# Mutating a Nanobody Against a DUF4286 Family Protein

The target was a DUF4286 family protein from Sphingomonadaceae.

Target sequence: MASYILVVPSNAKPGQDEEYNRWYDDTHLGDLLAIPGVTKGRRFNADPASPSPPEANYLAIYEIEAEDGAEVLAELGRRAQAGEMEISPTLDTASARMMLYKAR

Starting nanobody, numbered sequentially along the chain: QVQLQESGGGLVQAGGSLRLSCAASGRDFDDYNMAWFRQTPGKEREFVAAILAYLGLTLYADSVKGRLTISRGNAKNTVSLQMNVLKPDDTAVYYCAAADFSKPKEYAYWGQGTQVTVSS

The predicted pose of the binder on its target:
Amino acid sequence: MASYILVVPSNAKPGQDEEYNRWYDDTHLGDLLAIPGVTKGRRFNADPASPSPPEANYLAIYEIEAEDGAEVLAELGRRAQAGEMEISPTLDTASARMMLYKAR
Amino acid sequence: QVQLQESGGGLVQAGGSLRLSCAASGRDFDDYNMAWFRQTPGKEREFVAAILAYLGLTLYADSVKGRLTISRGNAKNTVSLQMNVLKPDDTAVYYCAAADFSKPKEYAYWGQGTQVTVSS
Repeated sequence: MASYILVVPSNAKPGQDEEYNRWYDDTHLGDLLAIPGVTKGRRFNADPASPSPPEANYLAIYEIEAEDGAEVLAELGRRAQAGEMEISPTLDTASARMMLYKAR
Repeated sequence: QVQLQESGGGLVQAGGSLRLSCAASGRDFDDYNMAWFRQTPGKEREFVAAILAYLGLTLYADSVKGRLTISRGNAKNTVSLQMNVLKPDDTAVYYCAAADFSKPKEYAYWGQGTQVTVSS
């Protein structure tokens, strides 16, 4: 068993932040938390006080407890492709990143 | 308005390799999941591999896992399927398909297919 975080910066498409954030808060966080091994998730806004520009306007961080974090990512992809997890058309796909870090 | 065109099919000996390519035109496919399906005569079309618009995640059917690799091509609106260690059972017509990333079960666009034949 190992601990990870999944770091997911992304933007809404231009002018669509309200619907994007509604989808993320009301649906997407819950869908991520439903994946076996995902134990916590929280969203953040980019802050103007940041010394370096944040990668995107929005950030989600998830905590994961799993034998192998890659299996959690594979299940995420399977659900998204199967339509078992709604992905809002307001997501700017080019802006989205997903970075996995394992606890030291 | 939209066309998908496969290429790279052909005859190959078992254990060999082929690289299929799909060129898309008529629109930007950045917001599309791109997939390969295959079909043998008398059977239903089966999923082979997909690359999602969502984070570039890739998915493979169990029967091809570890042997095939899907990727987006260097050229805009292209997707490739690198096929290694080919088996006679891989013989089929291979189709490129596209679905809006927010409607992932609705493959709205399909190519005409390219034949892959693997001889023993």

All structures here were modeled, and every effect on binding is a prediction drawn from them, not a measurement.

## 1. Leu57 to Met and Lys105 to Gln

In the starting nanobody, the first template, Leu57 of CDR2 lay against the target's helical Leu76 and Gly77, and Lys105 of CDR3 against target Ala82. Incorporating Met57 and Gln105 was predicted to boost affinity, and this variant became the template.

Met57 kept the same partners. Gln105 retained Ala82 and added a hydrogen bond to the backbone of target Gln81, a plausible source of the gain, although neither mutation was tested alone.

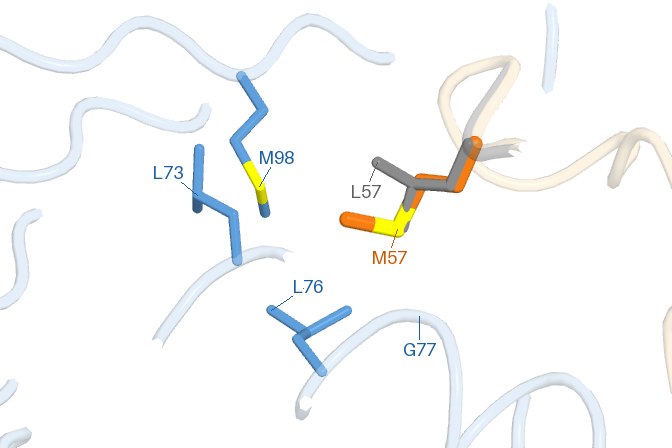
Leu57 to Met, with the old side chain in gray, the new in orange, and target Leu73, Leu76, Gly77 and Met98 in blue. Each close-up shows one of several predicted models, with close polar atoms joined by dashes; some don't hold up in repeat predictions, and the text doesn't count them.

## 2. Asp31 to Leu

Asp31 of CDR1 formed a salt bridge with target Lys13 and a hydrogen bond to target Thr93. The Leu31 variant was predicted to bind far worse and was set aside.

Leucine reached target Pro89 but could make neither polar interaction, and the nanobody's Asp30 lost its backbone hydrogen bond to Thr93. A hydrophobic side chain probably suited this polar site poorly.

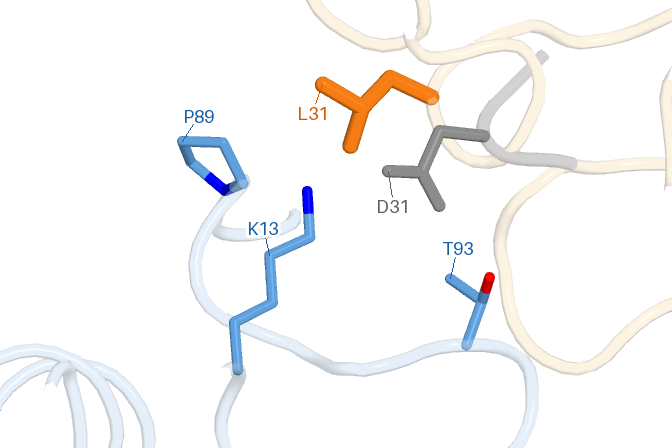
Asp31 to Leu, beside target Lys13, Pro89 and Thr93.

## 3. Gly56 to Asn

Gly56 of CDR2 had no lasting contact with the target. Its mutation to Asn appeared inconsequential for predicted binding, and the template stood.

Asparagine also stayed clear of the target. The Asp30 backbone bond disappeared here too, so its loss alone was unlikely to explain variant 2.

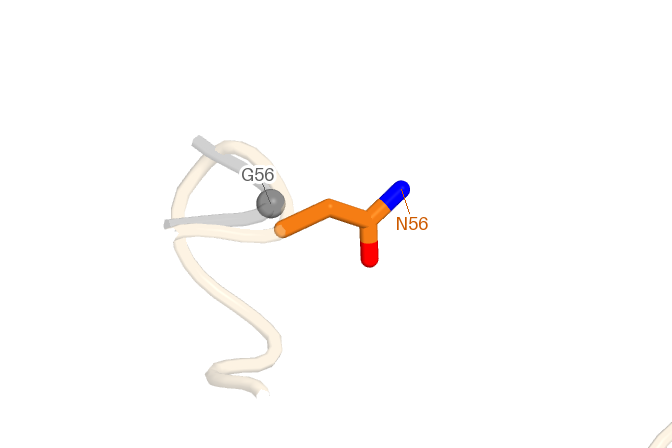
Gly56 to Asn, with no target residue near enough to draw.

## 4. Asp31 to Ser and Leu55 to His

Asp31 bonded to target Lys13 and Thr93, while Leu55 of CDR2 rested on target Ala96, Arg97 and Met98. Incorporating Ser31 and His55 was expected to leave affinity about the same, and neither was kept.

Ser31 only grazed Thr93, and His55 retained Ala96 and Met98. The salt bridge thus seemed dispensable in this combination: either small, polar serine was tolerated where leucine was not, or His55 offset the loss.

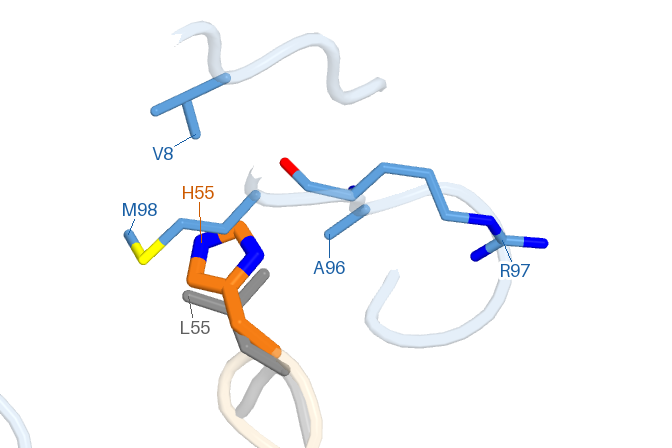
Leu55 to His, beside target Val8, Ala96, Arg97 and Met98.

## 5. Leu55 to Gly

This mutation removed the side chain that lay on target Ala96, Arg97 and Met98. The Gly55 variant was predicted to bind better and became the template.

Glycine made little contact itself, but the nanobody's Tyr54 now reached Ala96, and its Tyr107 formed a hydrogen bond to target Gln81. Less bulk, or glycine's greater backbone freedom, may have let the loops settle more favorably.

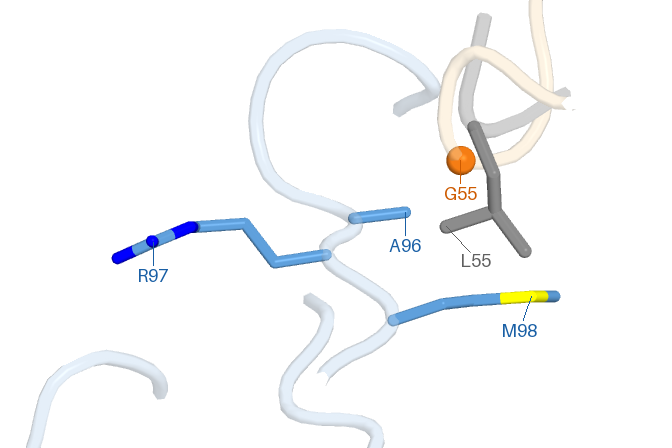
Leu55 to Gly, beside target Ala96, Arg97 and Met98.

## 6. Tyr54 to Val and Met57 to Ile

Tyr54 of CDR2 hydrogen-bonded to target His28 and lay among Ile87, Leu91, Ala96 and Met98. Met57 touched target Leu76, Gly77 and Met98. Together, Val54 and Ile57 appeared neutral for predicted binding, leaving the template unchanged.

Val54 touched only Leu91 and Thr93, and Ile57 lost Leu76. The contacts did not explain why this thinner interface fared as well.

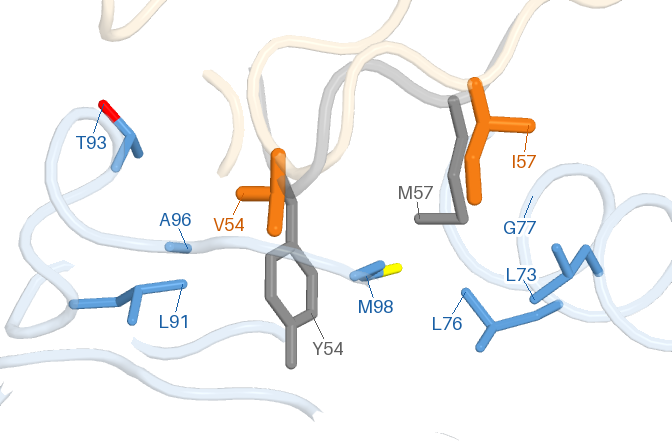
Tyr54 to Val and Met57 to Ile, near target Leu76, Gly77, Leu91, Thr93, Ala96 and Met98.

## 7. Leu59 to Arg and Phe101 to Tyr

Leu59 of CDR2 lay along the target helix at Gly77, Arg78 and Gln81. Phe101 of CDR3 nestled among target Ile87, Ser88, Pro89, Leu91 and Thr93. Incorporating Arg59 and Tyr101 was predicted to reduce affinity sharply, and both were discarded.

The complex could not be modeled reliably, so its contacts were unknown. Repulsion between Arg59 and target Arg78, or a hydroxyl crowding a largely nonpolar site, could have been responsible.

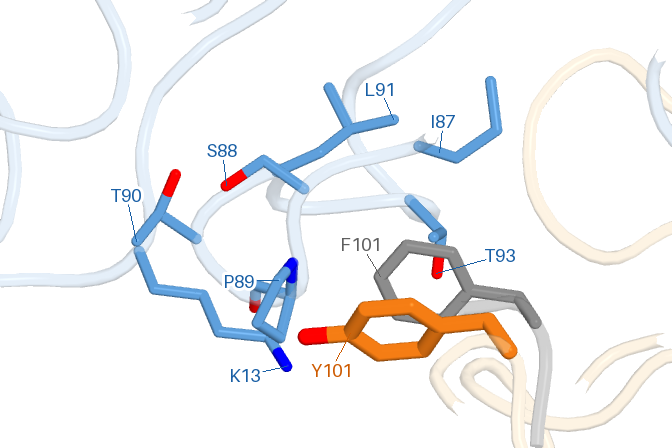
Phe101 to Tyr, overlaid on the template's pose, near target Ile87, Ser88, Pro89, Leu91 and Thr93.

## 8. Phe101 to Ile

The ring of Phe101 spanned the target surface from Ile87 to Thr93. The Ile101 variant was predicted to bind worse and was not adopted.

Isoleucine reached only Ile87. Hydrophobicity alone was apparently insufficient, and a shorter, branched side chain could not cover the same ground as a flat ring.

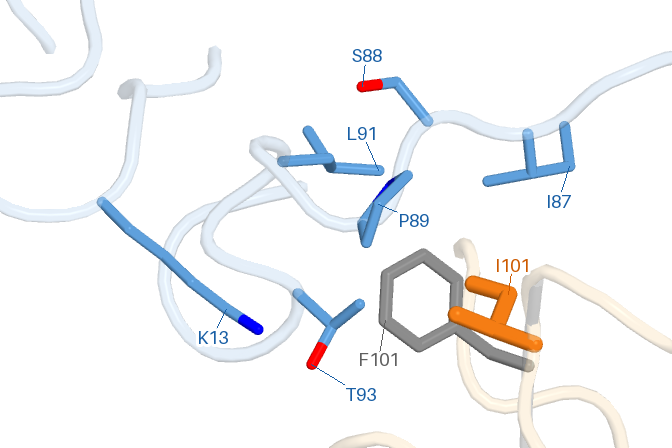
Phe101 to Ile, beside target Ile87, Ser88, Pro89, Leu91 and Thr93.

## 9. Leu59 to Ile and Pro104 to Ile

Leu59 touched target Gly77, Arg78 and Gln81, and Pro104 of CDR3 sat against target Ala80 and Gln81. The two isoleucines appeared detrimental to predicted binding, so the template stayed.

Ile59 lost Arg78, Ile104 merely brushed target Gly83, and the nanobody's Leu52 lost Gly77 and Gln81. The fit along the helix seemed to loosen, though either mutation could have caused this.

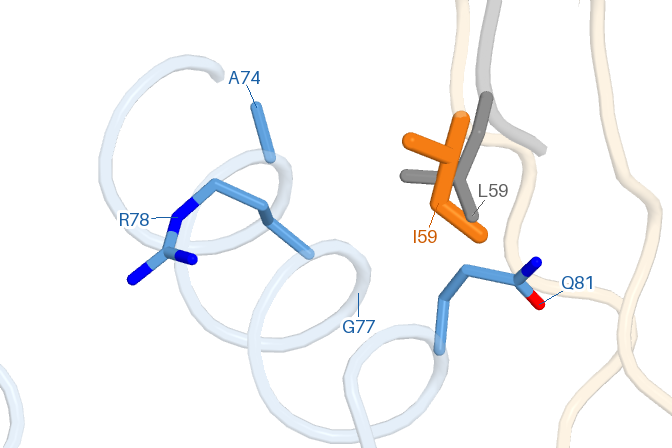
Leu59 to Ile, beside target Ala74, Gly77, Arg78 and Gln81.

## 10. Phe101 to Ile and Gln105 to Lys

Phe101 covered the target's Ile87 to Thr93 stretch. In this template, Gln105 hydrogen-bonded to both the backbone and side chain of target Gln81 and touched Ala82. Incorporating Ile101 and Lys105 was expected to reduce affinity, and neither was carried forward.

Ile101 again reached only Ile87, and Lys105 kept Ala82 without the hydrogen bonds. Since Ile101 alone had been predicted to weaken binding, lysine's share remained uncertain.

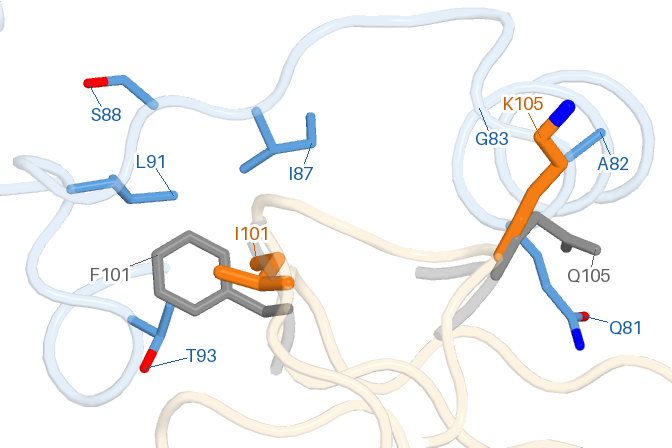
Phe101 to Ile and Gln105 to Lys, near target Gln81, Ala82, Ile87, Leu91 and Thr93.

## 11. Leu52 to Gln and Gln105 to Ala

Leu52 of CDR2 rested on target Gly77 and Gln81, and Gln105 bonded to that same Gln81. The variant with Gln52 and Ala105 was predicted to bind far worse and was dropped.

Both new residues only skimmed the helix, while the nanobody's Leu59 and Pro104 also lost contacts there. Giving up nonpolar packing and hydrogen bonds together probably undermined the hold around Gln81.

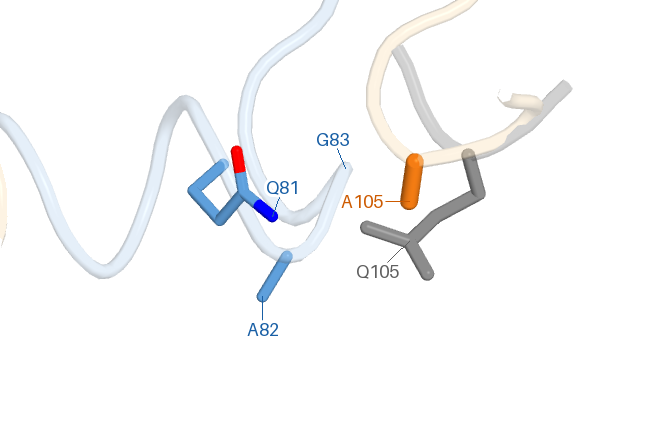
Gln105 to Ala, beside target Gln81, Ala82 and Gly83.

## 12. Pro104 to Met

Pro104 fitted against target Ala80 and Gln81. Its mutation to Met appeared harmful to predicted binding, and the template was retained.

Methionine left both partners for Gly83 in the adjoining target loop. This single mutation suggested that proline's compact ring suited the helix end, and that its rigidity may have helped shape CDR3.

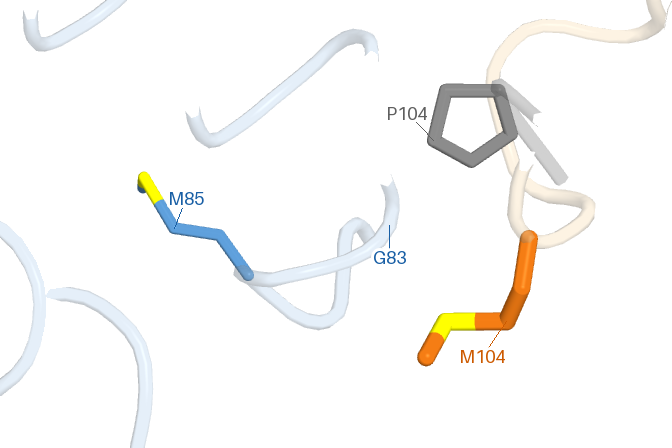
Pro104 to Met, with the template overlaid on the new pose, near target Gly83 and Met85.

## 13. Asp31 to His and Phe101 to Asn

Asp31 paired with target Lys13, and both it and Phe101 met target Thr93, the ring extending to Ile87. Incorporating His31 and Asn101 was predicted to reduce affinity greatly, and both were rejected.

The salt bridge and aromatic packing vanished, as did contacts from the nanobody's Asp30, Ala53 and Ser102. Small, polar asparagine was probably a poor substitute for the ring, although His31 may also have contributed.

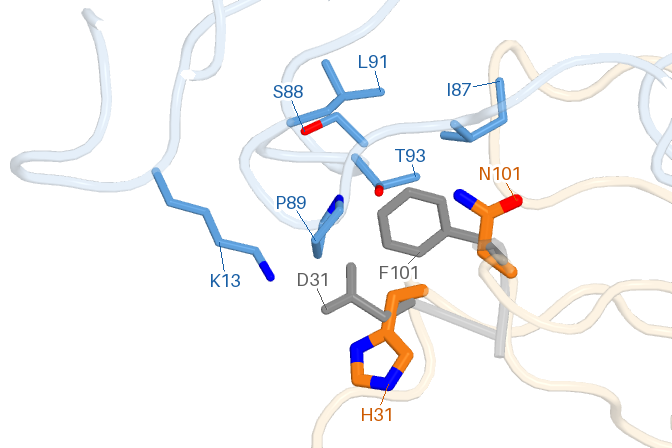
Asp31 to His and Phe101 to Asn, near target Lys13, Ile87, Pro89, Leu91 and Thr93.

## 14. Leu59 to Phe and Pro104 to Leu

Leu59 and Pro104 both met target Gln81, with the leucine also on Gly77 and Arg78 and the proline on Ala80. The variant with Phe59 and Leu104 was predicted to bind much worse, and the template held.

Phe59 added target Ala74, but Leu104 shifted to target Met85 and Glu86. The nanobody's Leu52 lost Gly77, and its Gln105 lost Ala82. The combined bulk may have displaced the loops from the helix.

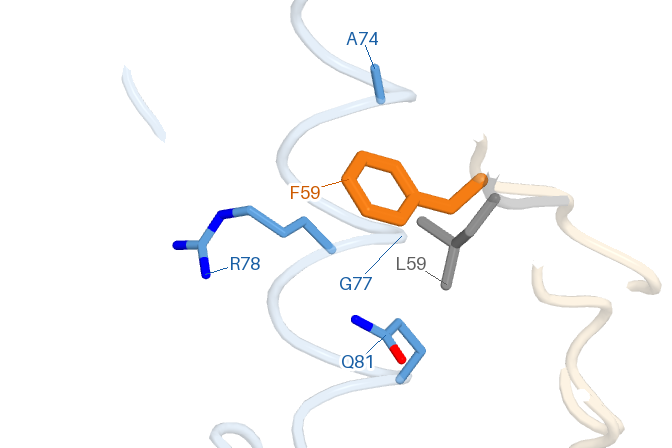
Leu59 to Phe, beside target Ala74, Gly77, Arg78 and Gln81.

## 15. Ala53 to Ser and Pro104 to Ile

Ala53 of CDR2 touched target Thr93, and Pro104 touched target Ala80 and Gln81. Ser53 with Ile104 appeared unfavorable for predicted binding and was not kept.

Ser53 preserved its contact, whereas Ile104 moved to target Gly83. The resemblance to variant 12 made proline's loss the likelier cause.

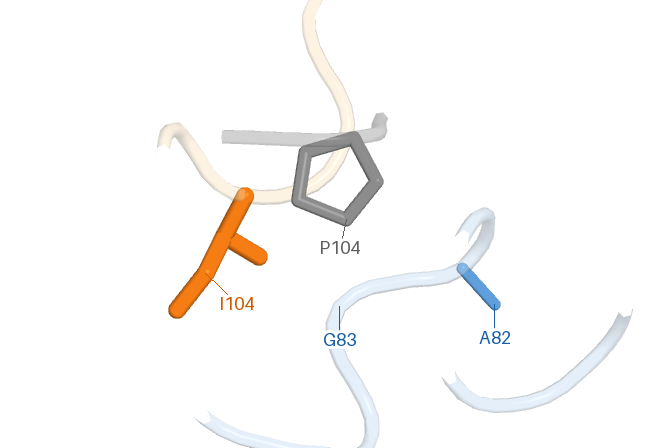
Pro104 to Ile, with the template overlaid on the new pose, near target Ala82 and Gly83.

## 16. Pro104 to Leu and Gln105 to Asn

Pro104 and Gln105 together engaged target Ala80, Gln81 and Ala82. Incorporating Leu104 and Asn105 was expected to lower affinity, and the template was unchanged.

Leu104 turned toward target Gly83, and Asn105 touched Gln81 without hydrogen bonding. Asparagine's shorter reach may have compounded the loss of proline.

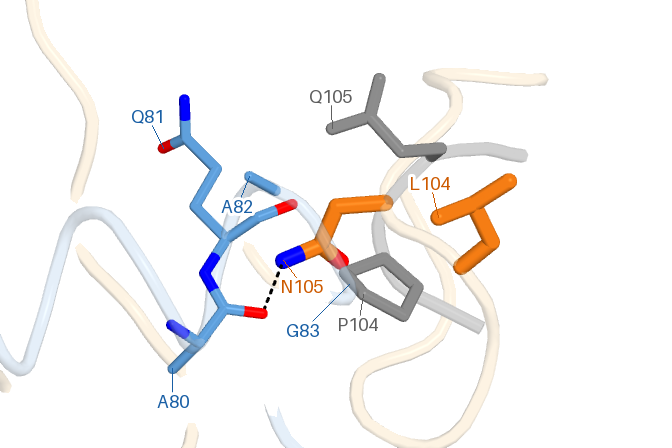
Pro104 to Leu and Gln105 to Asn, near target Ala80, Gln81, Ala82 and Gly83.

## 17. Gly56 to Asn

Gly56, now next to Gly55, still lacked a stable target contact. The Asn56 variant was predicted to bind about as well as the template and did not replace it.

As in variant 3, asparagine found no partner, which probably accounted for the indifference.

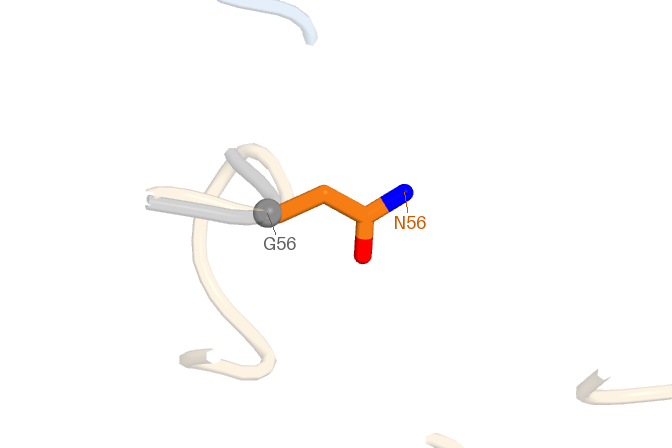
Gly56 to Asn, with no target residue within drawing range.

## 18. Met57 to Leu and Leu59 to Val

Met57 lay on target Leu76, Gly77 and Met98, and Leu59 on target Gly77, Arg78 and Gln81. Leu57 with Val59 appeared beneficial to predicted binding, and this variant became the template.

Both kept the same partners, so the contacts did not explain the gain. Compact valine may have fitted the helix more comfortably, but its effect was not separated from the return to Leu57.

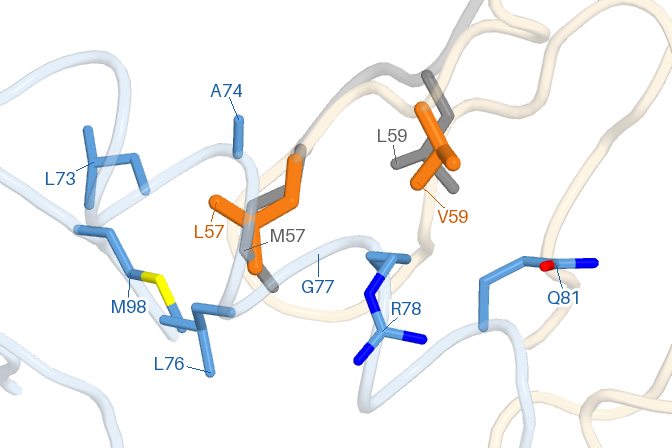
Met57 to Leu and Leu59 to Val, near target Leu76, Gly77, Arg78, Gln81 and Met98.

## The final design and the target's preferences

Variant 18 was the best overall and was predicted, with a confidently modeled interface, to bind far better than the starting nanobody. Its net mutations were Leu55 to Gly, Leu59 to Val and Lys105 to Gln.

Final sequence: QVQLQESGGGLVQAGGSLRLSCAASGRDFDDYNMAWFRQTPGKEREFVAAILAYGGLTVYADSVKGRLTISRGNAKNTVSLQMNVLKPDDTAVYYCAAADFSKPQEYAYWGQGTQVTVSS

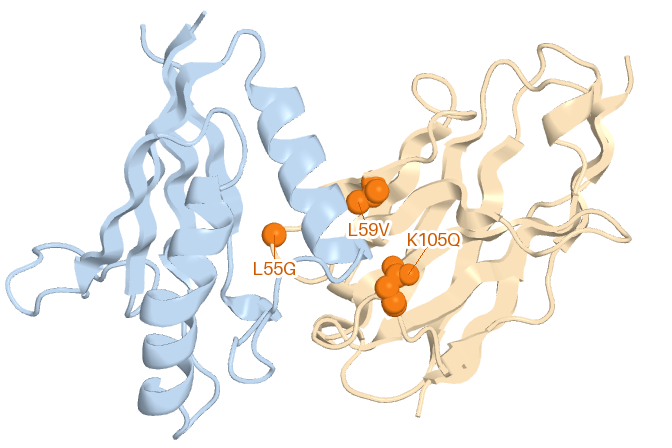
The final complex, with the target in pale blue, the nanobody in pale orange, and side chains that differ from the start as orange spheres.

The predictions favored a close fit to two target regions. Along the helix from Leu76 to Ala82, they favored modest aliphatic side chains at nanobody positions 52, 57 and 59, proline at 104, and glutamine at 105 to bond with the backbone of target Gln81. That target residue also met the nanobody's Tyr107 and framework Phe47. Across the target's Ile87 to Thr93 stretch, they favored the flat ring of Phe101, with Asp31 nearby to engage target Lys13 and Thr93.

Glycine was preferred to leucine at nanobody position 55. Position 56 tolerated asparagine, and Tyr54 and Asp31 each seemed replaceable in one paired variant. The predictions argued against leucine at 31, smaller side chains at 101 and large hydrophobic ones at 104. They also discouraged arginine or phenylalanine at 59, tyrosine at 101, and glutamine at 52 with alanine at 105, although these were seen only in combinations.